Interviewer: Which surface of the target does this nanobody cover?

Designer: It covers a largely hydrophobic patch of beta strands, with neighbouring loops and a helix, on an RlmF-related methyltransferase from Vibrio. All the structures and outcomes here are computed predictions of the interface, not measurements.

Interviewer: The target sequence is: GGQKSELWCPGGEAAFIMKMARESQLFATQVLWFTTLISKKDNIDMVRSELGKLRAKQVEVVEMSQGQKVSRFLAWSFMDDEQRQEWIAL

The starting binder is: QWQLVESGGGLVQAGGSLRLSCTASGFIFRIVIMGWYRQTAGNEREWVAFINTGGTTFYADSVKGRFTISRDNAKNTVYLQMNSLKPEDTAVYYCAAISMLDWKESWGQGTPVTVSS

Co-folded model of the target and the binder:
């Protein structure tokens, strides 16, 4: 019924994140870190590979949940450590 | 270093609303991912909502459509607007922060919320 249509996400997480990653290049020098929720562990390697092709300088995966439901942030930056420190200092 | 202070908890009837606040002090708020967790007695903490530095929001399925997370960077504050509360929302609610400098989590002391039937 309608409840299931509100929850469907057939491969949508990976597609959504890949689109966000590609679009994020346009703001590479303006945004310190791009972040998104990534709930499926299997999608991490695929997205890391795409971020490498897009020349992200650093990618972090941070597990946030304690307990039975695990949530993860994926974060990426097109800045190196020095550039990020300069950005933070402003 | 980081200090997180929650407020706004209390007793409310089912169907009611409550707004939680969490004020962060210390480092640069604009580089911190903010979120809320909750914990019932005898259980593990459960993720509720996150808001990233760009304002994008994420919610656990159990609260989607009822809870709204927001942030005010000028006040170093994150909010959780809780609507249509149910008795199963009764918990201690914890503010959480993840600094983009070291990716470590910091936690507040918690604010209790009780939803009576």
């Amino acid at each position: 019924g309608g409840q299931k249509s509100e929850l469907w996400c057939p491969g949508g997480e990976a597609a959504f994140i890949m689109k966000m990653a590609r679009e994020s290049q346009l703001f590479a020098t303006q945004v310190l870190w791009f972040t998104t929720l990534i709930s499926k562990k299997d999608n991490i390697d695929m997205v890391r590979s795409e971020l490498g092709k897009l020349r992200a300088k650093q990618v972090e995966v941070v597990e946030m949940s304690q307990g039975q439901k695990v949530s993860r942030f994926l974060a990426w930056s097109f800045m190196d450590d020095e550039q990020r420190q300069e950005w933070i200092a402003l | 270093q980081w200090q997180l202070v929650e407020s706004g908890g209390g007793l409310v009837q089912a169907g009611g609303s409550l707004r939680l606040s969490c004020t962060a002090s210390g480092f640069i708020f604009r580089i911190v991912i903010m979120g809320w967790y909750r914990q019932t007695a005898g259980n593990e903490r459960e993720w509720v909502a996150f808001i990233n530095t760009g304002g994008t929001t994420f919610y656990a399925d159990s609260v989607k459509g009822r809870f709204t997370i927001s942030r005010d960077n000028a006040k170093n504050t994150v909010y959780l607007q809780m609507n249509s509360l149910k008795p199963e929302d009764t918990a201690v609610y914890y503010c959480a922060a993840i600094s983009m400098l070291d990716w470590k989590e910091s936690w507040g002391q918690g604010t209790p919320v009780t939803v009576s039937s």

Numbering runs sequentially along each chain, not by an antibody scheme, and each step is compared with the working design, the best so far. Binder Arg30, in CDR1, rests against target Trp87. With phenylalanine in place of Arg30, how does binding compare?

Designer: It is predicted to bind comparably, so arginine stays. The ring meets target Ile88 instead, and the binder shifts, gaining some contacts and losing others, which may balance out.

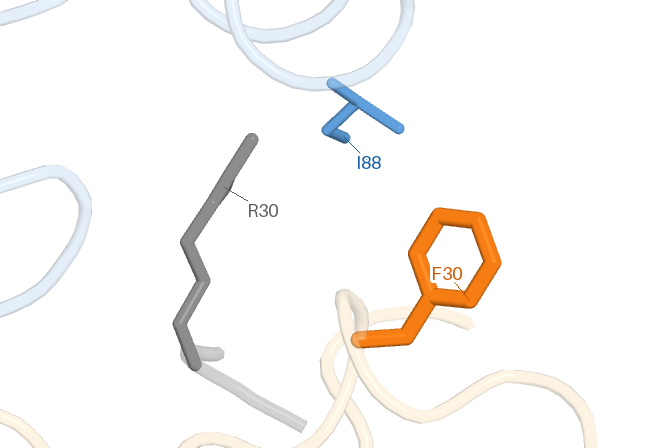
Phenylalanine (orange) in place of Arg30 (gray) beside target Ile88 (blue), with the old binder laid onto the new pose. In every panel, a dashed line is a polar contact in that particular model; some don't hold up in repeat predictions, and the text doesn't count them.

Interviewer: In CDR3, Met100 touches target Trp33, while Trp103 spans target Trp33, Glu60, Val62 and Ala75. How do glutamate in place of Met100 and leucine in place of Trp103 alter the interaction?

Designer: The predicted interaction is diminished, and the binder cannot be placed reliably. Leucine may cover too little of the patch under the tryptophan, but the mutations are not separated here.

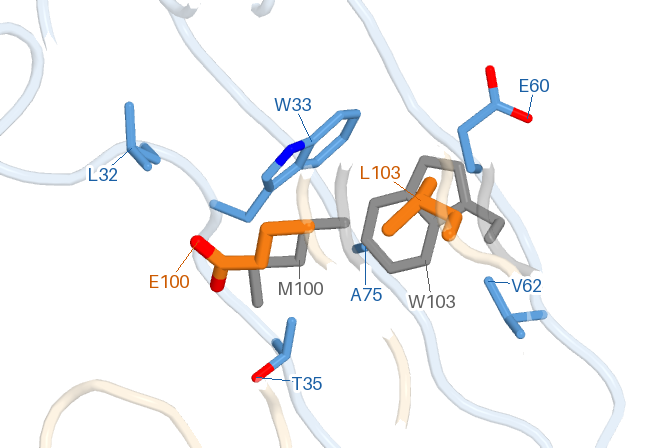
Glutamate in place of Met100 and leucine in place of Trp103, near target Trp33, Glu60 and Val62.

Interviewer: What happens to affinity with only glycine in place of Met100, that neighbour of target Trp33?

Designer: Predicted affinity falls sharply, with no dependable pose. Glycine leaves no side chain to lie against the ring, and it may also loosen CDR3.

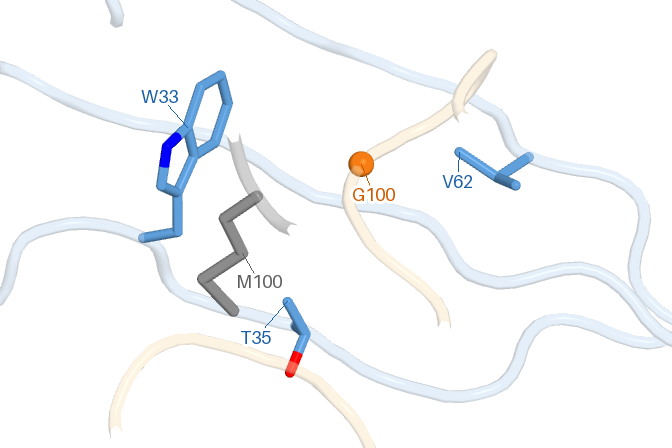
Glycine in place of Met100, laid onto the earlier pose near target Trp33, Thr35 and Val62.

Interviewer: Binder Glu105 leans on target Met64, close to the patch under binder Trp103. What happens to binding with asparagine in place of Trp103 and methionine in place of Glu105?

Designer: It is expected to go down a long way, and the new contacts are uncertain. Losing the broad indole ring is a plausible cause, though methionine may contribute.

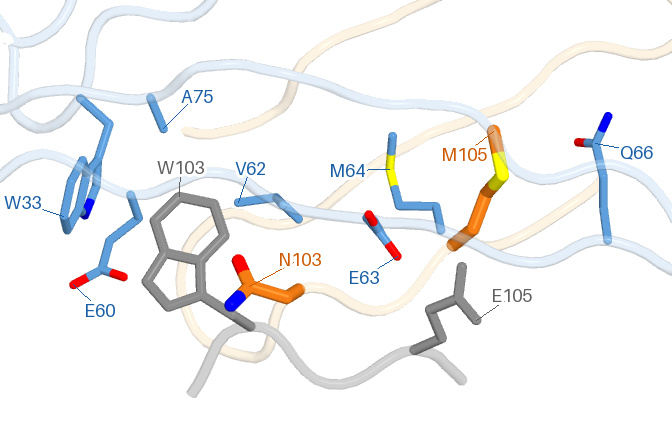
Asparagine in place of Trp103 and methionine in place of Glu105, near target Trp33, Val62 and Met64.

Interviewer: Ile98, in CDR3, sits against target Met64 and Phe73. How do you rate arginine in place of Ile98?

Designer: Very harmful, the prediction says. No trustworthy pose emerges, but a long, charged side chain probably pays heavily for shedding water between those nonpolar residues.

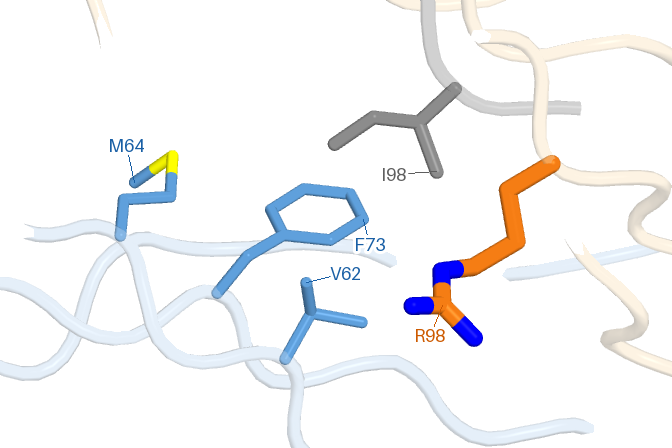
Arginine in place of Ile98, near target Val62, Met64 and Phe73.

Interviewer: With the opposite charge facing that same pair, glutamate in place of Ile98, do we lose affinity?

Designer: Yes, computed affinity falls steeply, again without a settled pose. Both charges fare badly, which suggests that this spot needs a hydrophobic side chain.

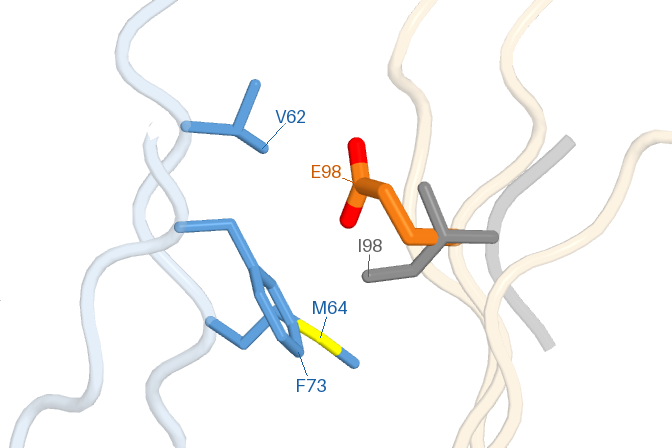
Glutamate in place of Ile98, near target Val62, Met64 and Phe73.

Interviewer: Ile28 in CDR1 grazes target Ile88, and Phe50 in CDR2 lies on target Met64 and Phe73. How does the binder compare with tyrosine in place of Ile28 and leucine in place of Phe50?

Designer: It is predicted to bind worse, and its placement is unclear. An aromatic ring may suit those methionine and phenylalanine partners better than leucine does, but the tyrosine could also be responsible.

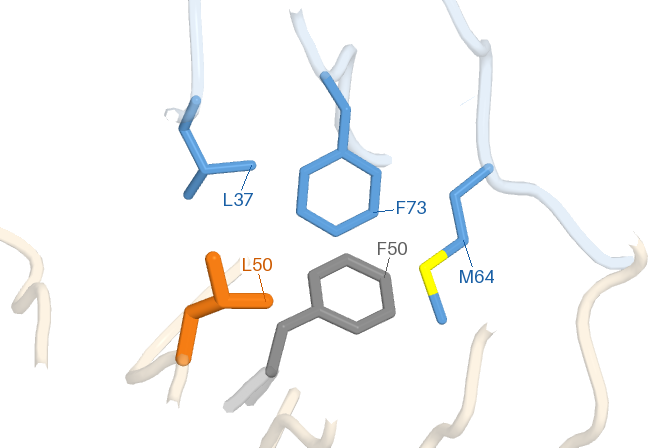
Leucine in place of Phe50, near target Leu37, Met64 and Phe73.

Interviewer: Back to binder Trp103, lying across target Trp33, Glu60, Val62 and Ala75. How does glutamate in place of Trp103, alone, alter the interaction?

Designer: The modelled interaction is diminished, so the starting binder remains the working design. There is no reliable pose, but this step isolates the position. Glutamate gives up a wide nonpolar face and may be repelled by target Glu60.

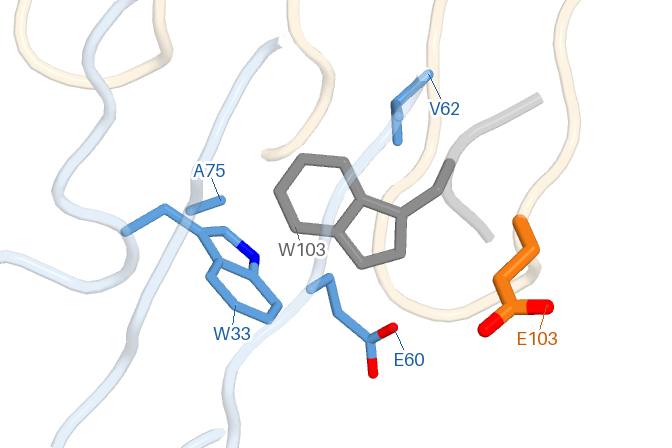
Glutamate in place of Trp103, near target Trp33, Glu60, Val62 and Ala75.

Interviewer: What happens to affinity with asparagine in place of Glu105, the CDR3 residue leaning on target Met64?

Designer: Predicted affinity rises greatly, and this becomes the working design. Asn105 only brushes target Glu63. Elsewhere, binder Trp47 gains contact with target Met64, and binder Arg30 comes off target Trp87. A subtle resettling may help, but the contacts do not explain so large a gain.

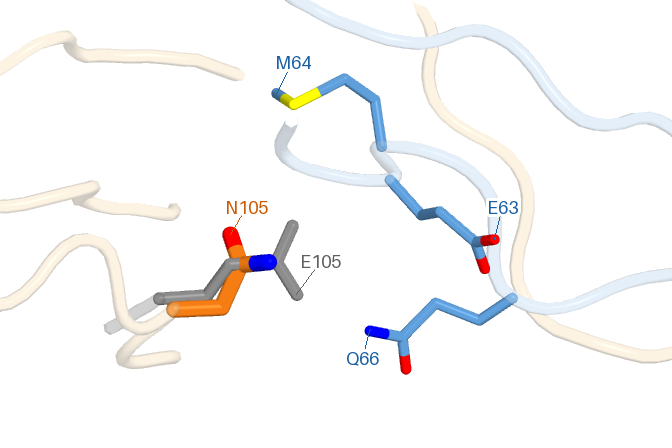
Asparagine in place of Glu105, near target Glu63, Met64 and Gln66.

Interviewer: In CDR2, Phe50 touches target Met64 and Phe73, and Phe58 touches target Leu37 and Phe73. What happens to binding with aspartate in place of Phe50 and isoleucine in place of Phe58?

Designer: It is expected to drop steeply, and no clear pose results. The pair strips aromatic rings from around target Phe73 and brings a charge to a greasy surface. Either could account for the loss.

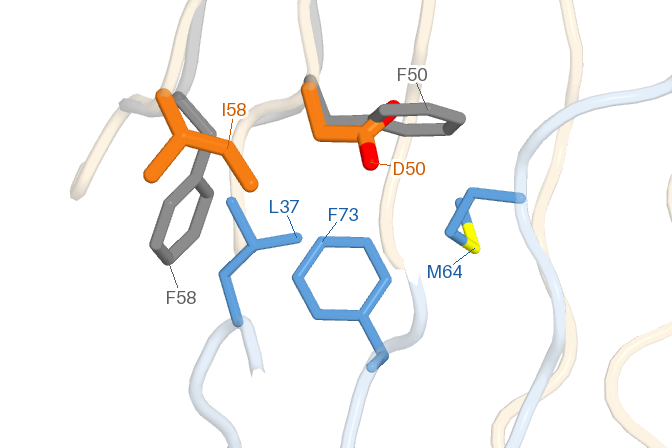
Aspartate in place of Phe50 and isoleucine in place of Phe58, laid onto the earlier pose near target Leu37, Met64 and Phe73.

Interviewer: Binder Arg30 now hydrogen-bonds to the backbone of target Ile88, and Met100 still touches target Trp33. How do you rate lysine in place of Arg30 with glutamate in place of Met100?

Designer: Beneficial, by prediction, and both join the working design. Lys30 keeps the hydrogen bond and lies against target Trp87 and Ile88. Glu100 still meets target Trp33, probably through its carbon stem. Binder Ile31 also gains contact with target Leu32, and binder Ile33 and Trp103 with target Thr35. The closer fit may explain the gain, though neither mutation can take sole credit.

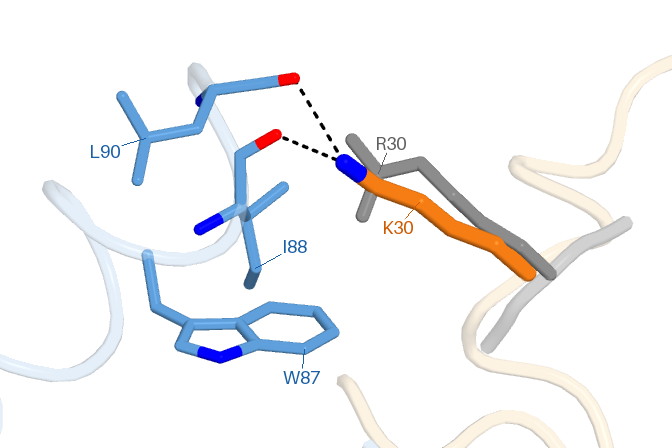
Lysine in place of Arg30, near target Trp87, Ile88 and Leu90.

Interviewer: Thr56, in CDR2, has no consistent contact with the target. With asparagine in place of Thr56, do we lose affinity?

Designer: No, predicted affinity is about the same, and threonine stays. Asparagine finds no lasting partner either, so this polar exchange probably matters little.

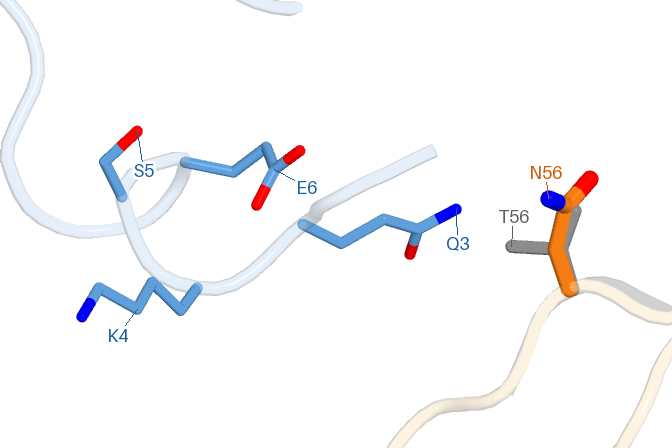
Asparagine in place of Thr56, with target Gln3, Lys4, Ser5 and Glu6.

Interviewer: Neither Gly54 in CDR2 nor Asn105 in CDR3 now holds a steady target contact. How does the binder compare with alanine in place of Gly54 and glutamate in place of Asn105?

Designer: It is predicted to bind better, and both are carried forward. Ala54 makes no stable contact, and the restored Glu105 only skims target Glu63, so the contacts offer no explanation. Alanine might stiffen its loop, but its effect is not isolated. Asparagine at 105 is evidently dispensable in this setting.

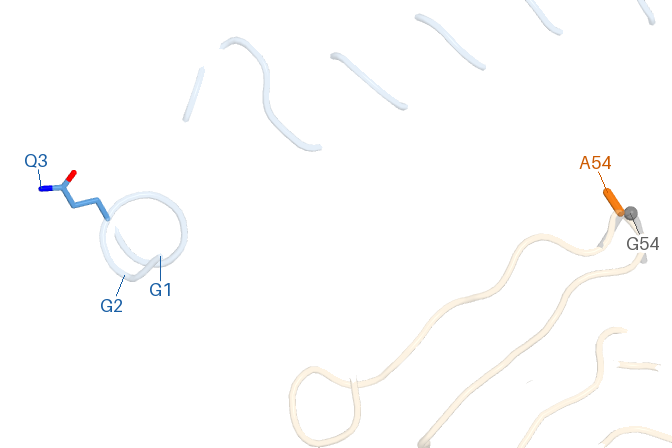
Alanine in place of Gly54, with target Gly1, Gly2 and Gln3.

Interviewer: Binder Glu100 touches target Trp33, and binder Trp103 covers target Trp33, Thr35, Glu60, Val62 and Ala75. How do tryptophan in place of Glu100 and isoleucine in place of Trp103 alter the interaction?

Designer: The computed interaction is greatly diminished, with no credible pose. A tryptophan at 100 apparently cannot make up for the one removed from 103, and its bulk may itself crowd the loop.

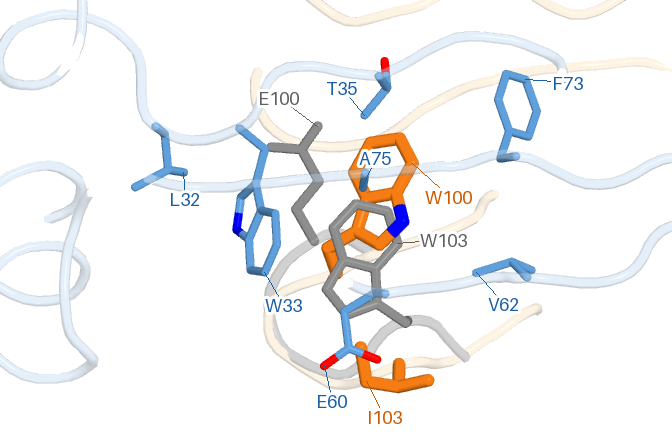
Tryptophan in place of Glu100 and isoleucine in place of Trp103, laid onto the earlier pose near target Trp33, Thr35 and Val62.

Interviewer: In CDR1, Lys30 holds target Trp87 and Ile88, and Ile31 touches target Leu32 and Ile88. What happens to affinity with tyrosine in place of Lys30 and valine in place of Ile31?

Designer: Predicted affinity falls. Tyr30 keeps target Trp87 and Val31 keeps target Leu32, but both lose target Ile88, as does binder Ile28, and the backbone hydrogen bond disappears. Binder Leu101 reaches that isoleucine instead, apparently without compensating for the looser hold of CDR1 on the helix.

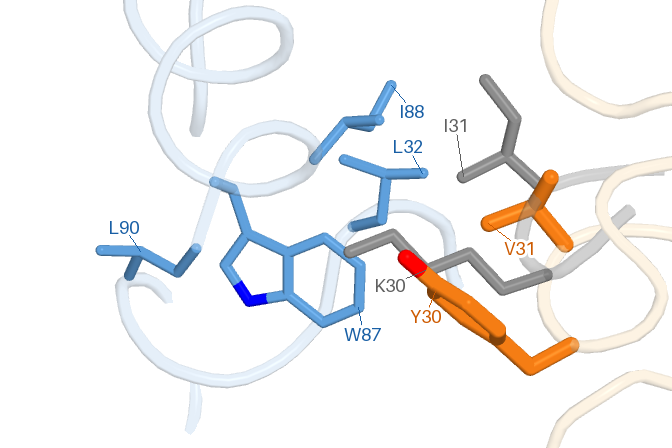
Tyrosine in place of Lys30 and valine in place of Ile31, near target Leu32, Trp87 and Ile88.

Interviewer: Binder Phe58 lies across target Thr36, Leu37 and Phe73. What happens to binding with leucine in place of Phe58?

Designer: It is expected to go down sharply. Leu58 retains only target Leu37, and the binder shifts. The framework picks up some contacts and loses others, including those of Trp47 with target Met64 and the backbone of target Ser65. Being hydrophobic seems insufficient here, and the reach of the ring probably helps set the pose.

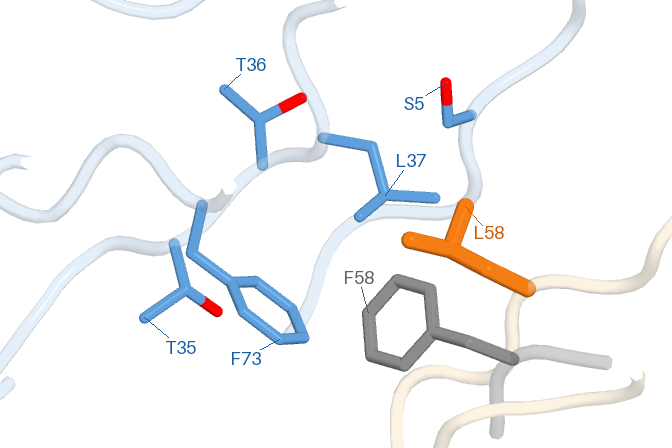
Leucine in place of Phe58, near target Thr36, Leu37 and Phe73.

Interviewer: Ile33 in CDR1 touches target Thr35 and Phe73, and Ile98 in CDR3 touches that same phenylalanine. How do you rate tryptophan in place of Ile33 with leucine in place of Ile98?

Designer: Strongly harmful, as modelled. The new tryptophan keeps the same partners, while Leu98 moves from target Phe73 to Val62 and Met64. Binder Ile31, Glu46 and Trp47 lose target Leu32, Gln66 and Met64, respectively. Extra bulk or altered branching at the centre may disturb the surrounding fit, but I cannot say which.

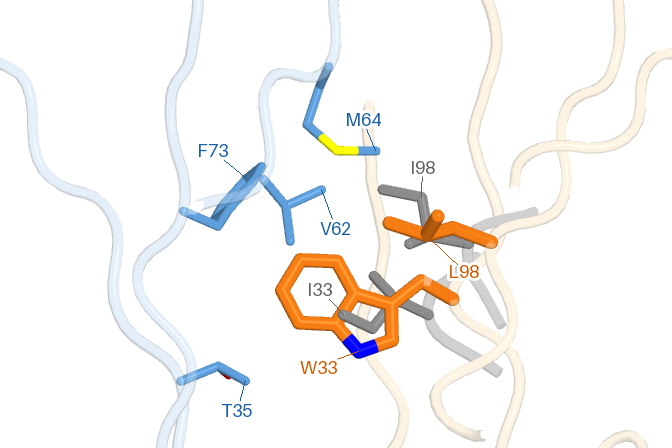
Tryptophan in place of Ile33 and leucine in place of Ile98, near target Thr35, Val62, Met64 and Phe73.

Interviewer: Which design comes out best overall?

Designer: The one with lysine in place of Arg30, alanine in place of Gly54 and glutamate in place of Met100, with position 105 back at its original glutamate. It is predicted to bind far better than the start, and its interface is modelled with confidence.

Its sequence is: QWQLVESGGGLVQAGGSLRLSCTASGFIFKIVIMGWYRQTAGNEREWVAFINTAGTTFYADSVKGRFTISRDNAKNTVYLQMNSLKPEDTAVYYCAAISELDWKESWGQGTPVTVSS

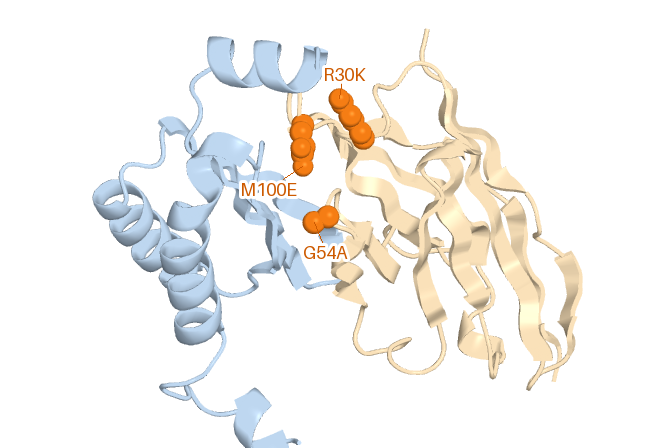
The final complex, with the target pale blue, the binder pale orange and the side chains that differ from the start as orange spheres.

Interviewer: So what does this target want from a binder?

Designer: The predictions favor a closely fitted hydrophobic centre over target Leu37, Met64 and Phe73, with an aromatic ring at binder position 58 and a nonpolar side chain such as isoleucine at 98. They also favor keeping binder Phe50 and Ile33, though that evidence comes from paired mutations. Binder Trp47 and Asn52 add hydrogen bonds, but no step varies them.

Beside target Trp33, they favor the broad ring of binder Trp103 and a side chain at 100 long enough to reach the target, as methionine and glutamate both are. At the helix, they favor a CDR1 that holds target Ile88, as Lys30 and Ile31 do together. The changes they count against are charge at 98, glycine at 100, smaller replacements for the rings at 58 and 103, and a bulky residue at 33 combined with leucine at 98.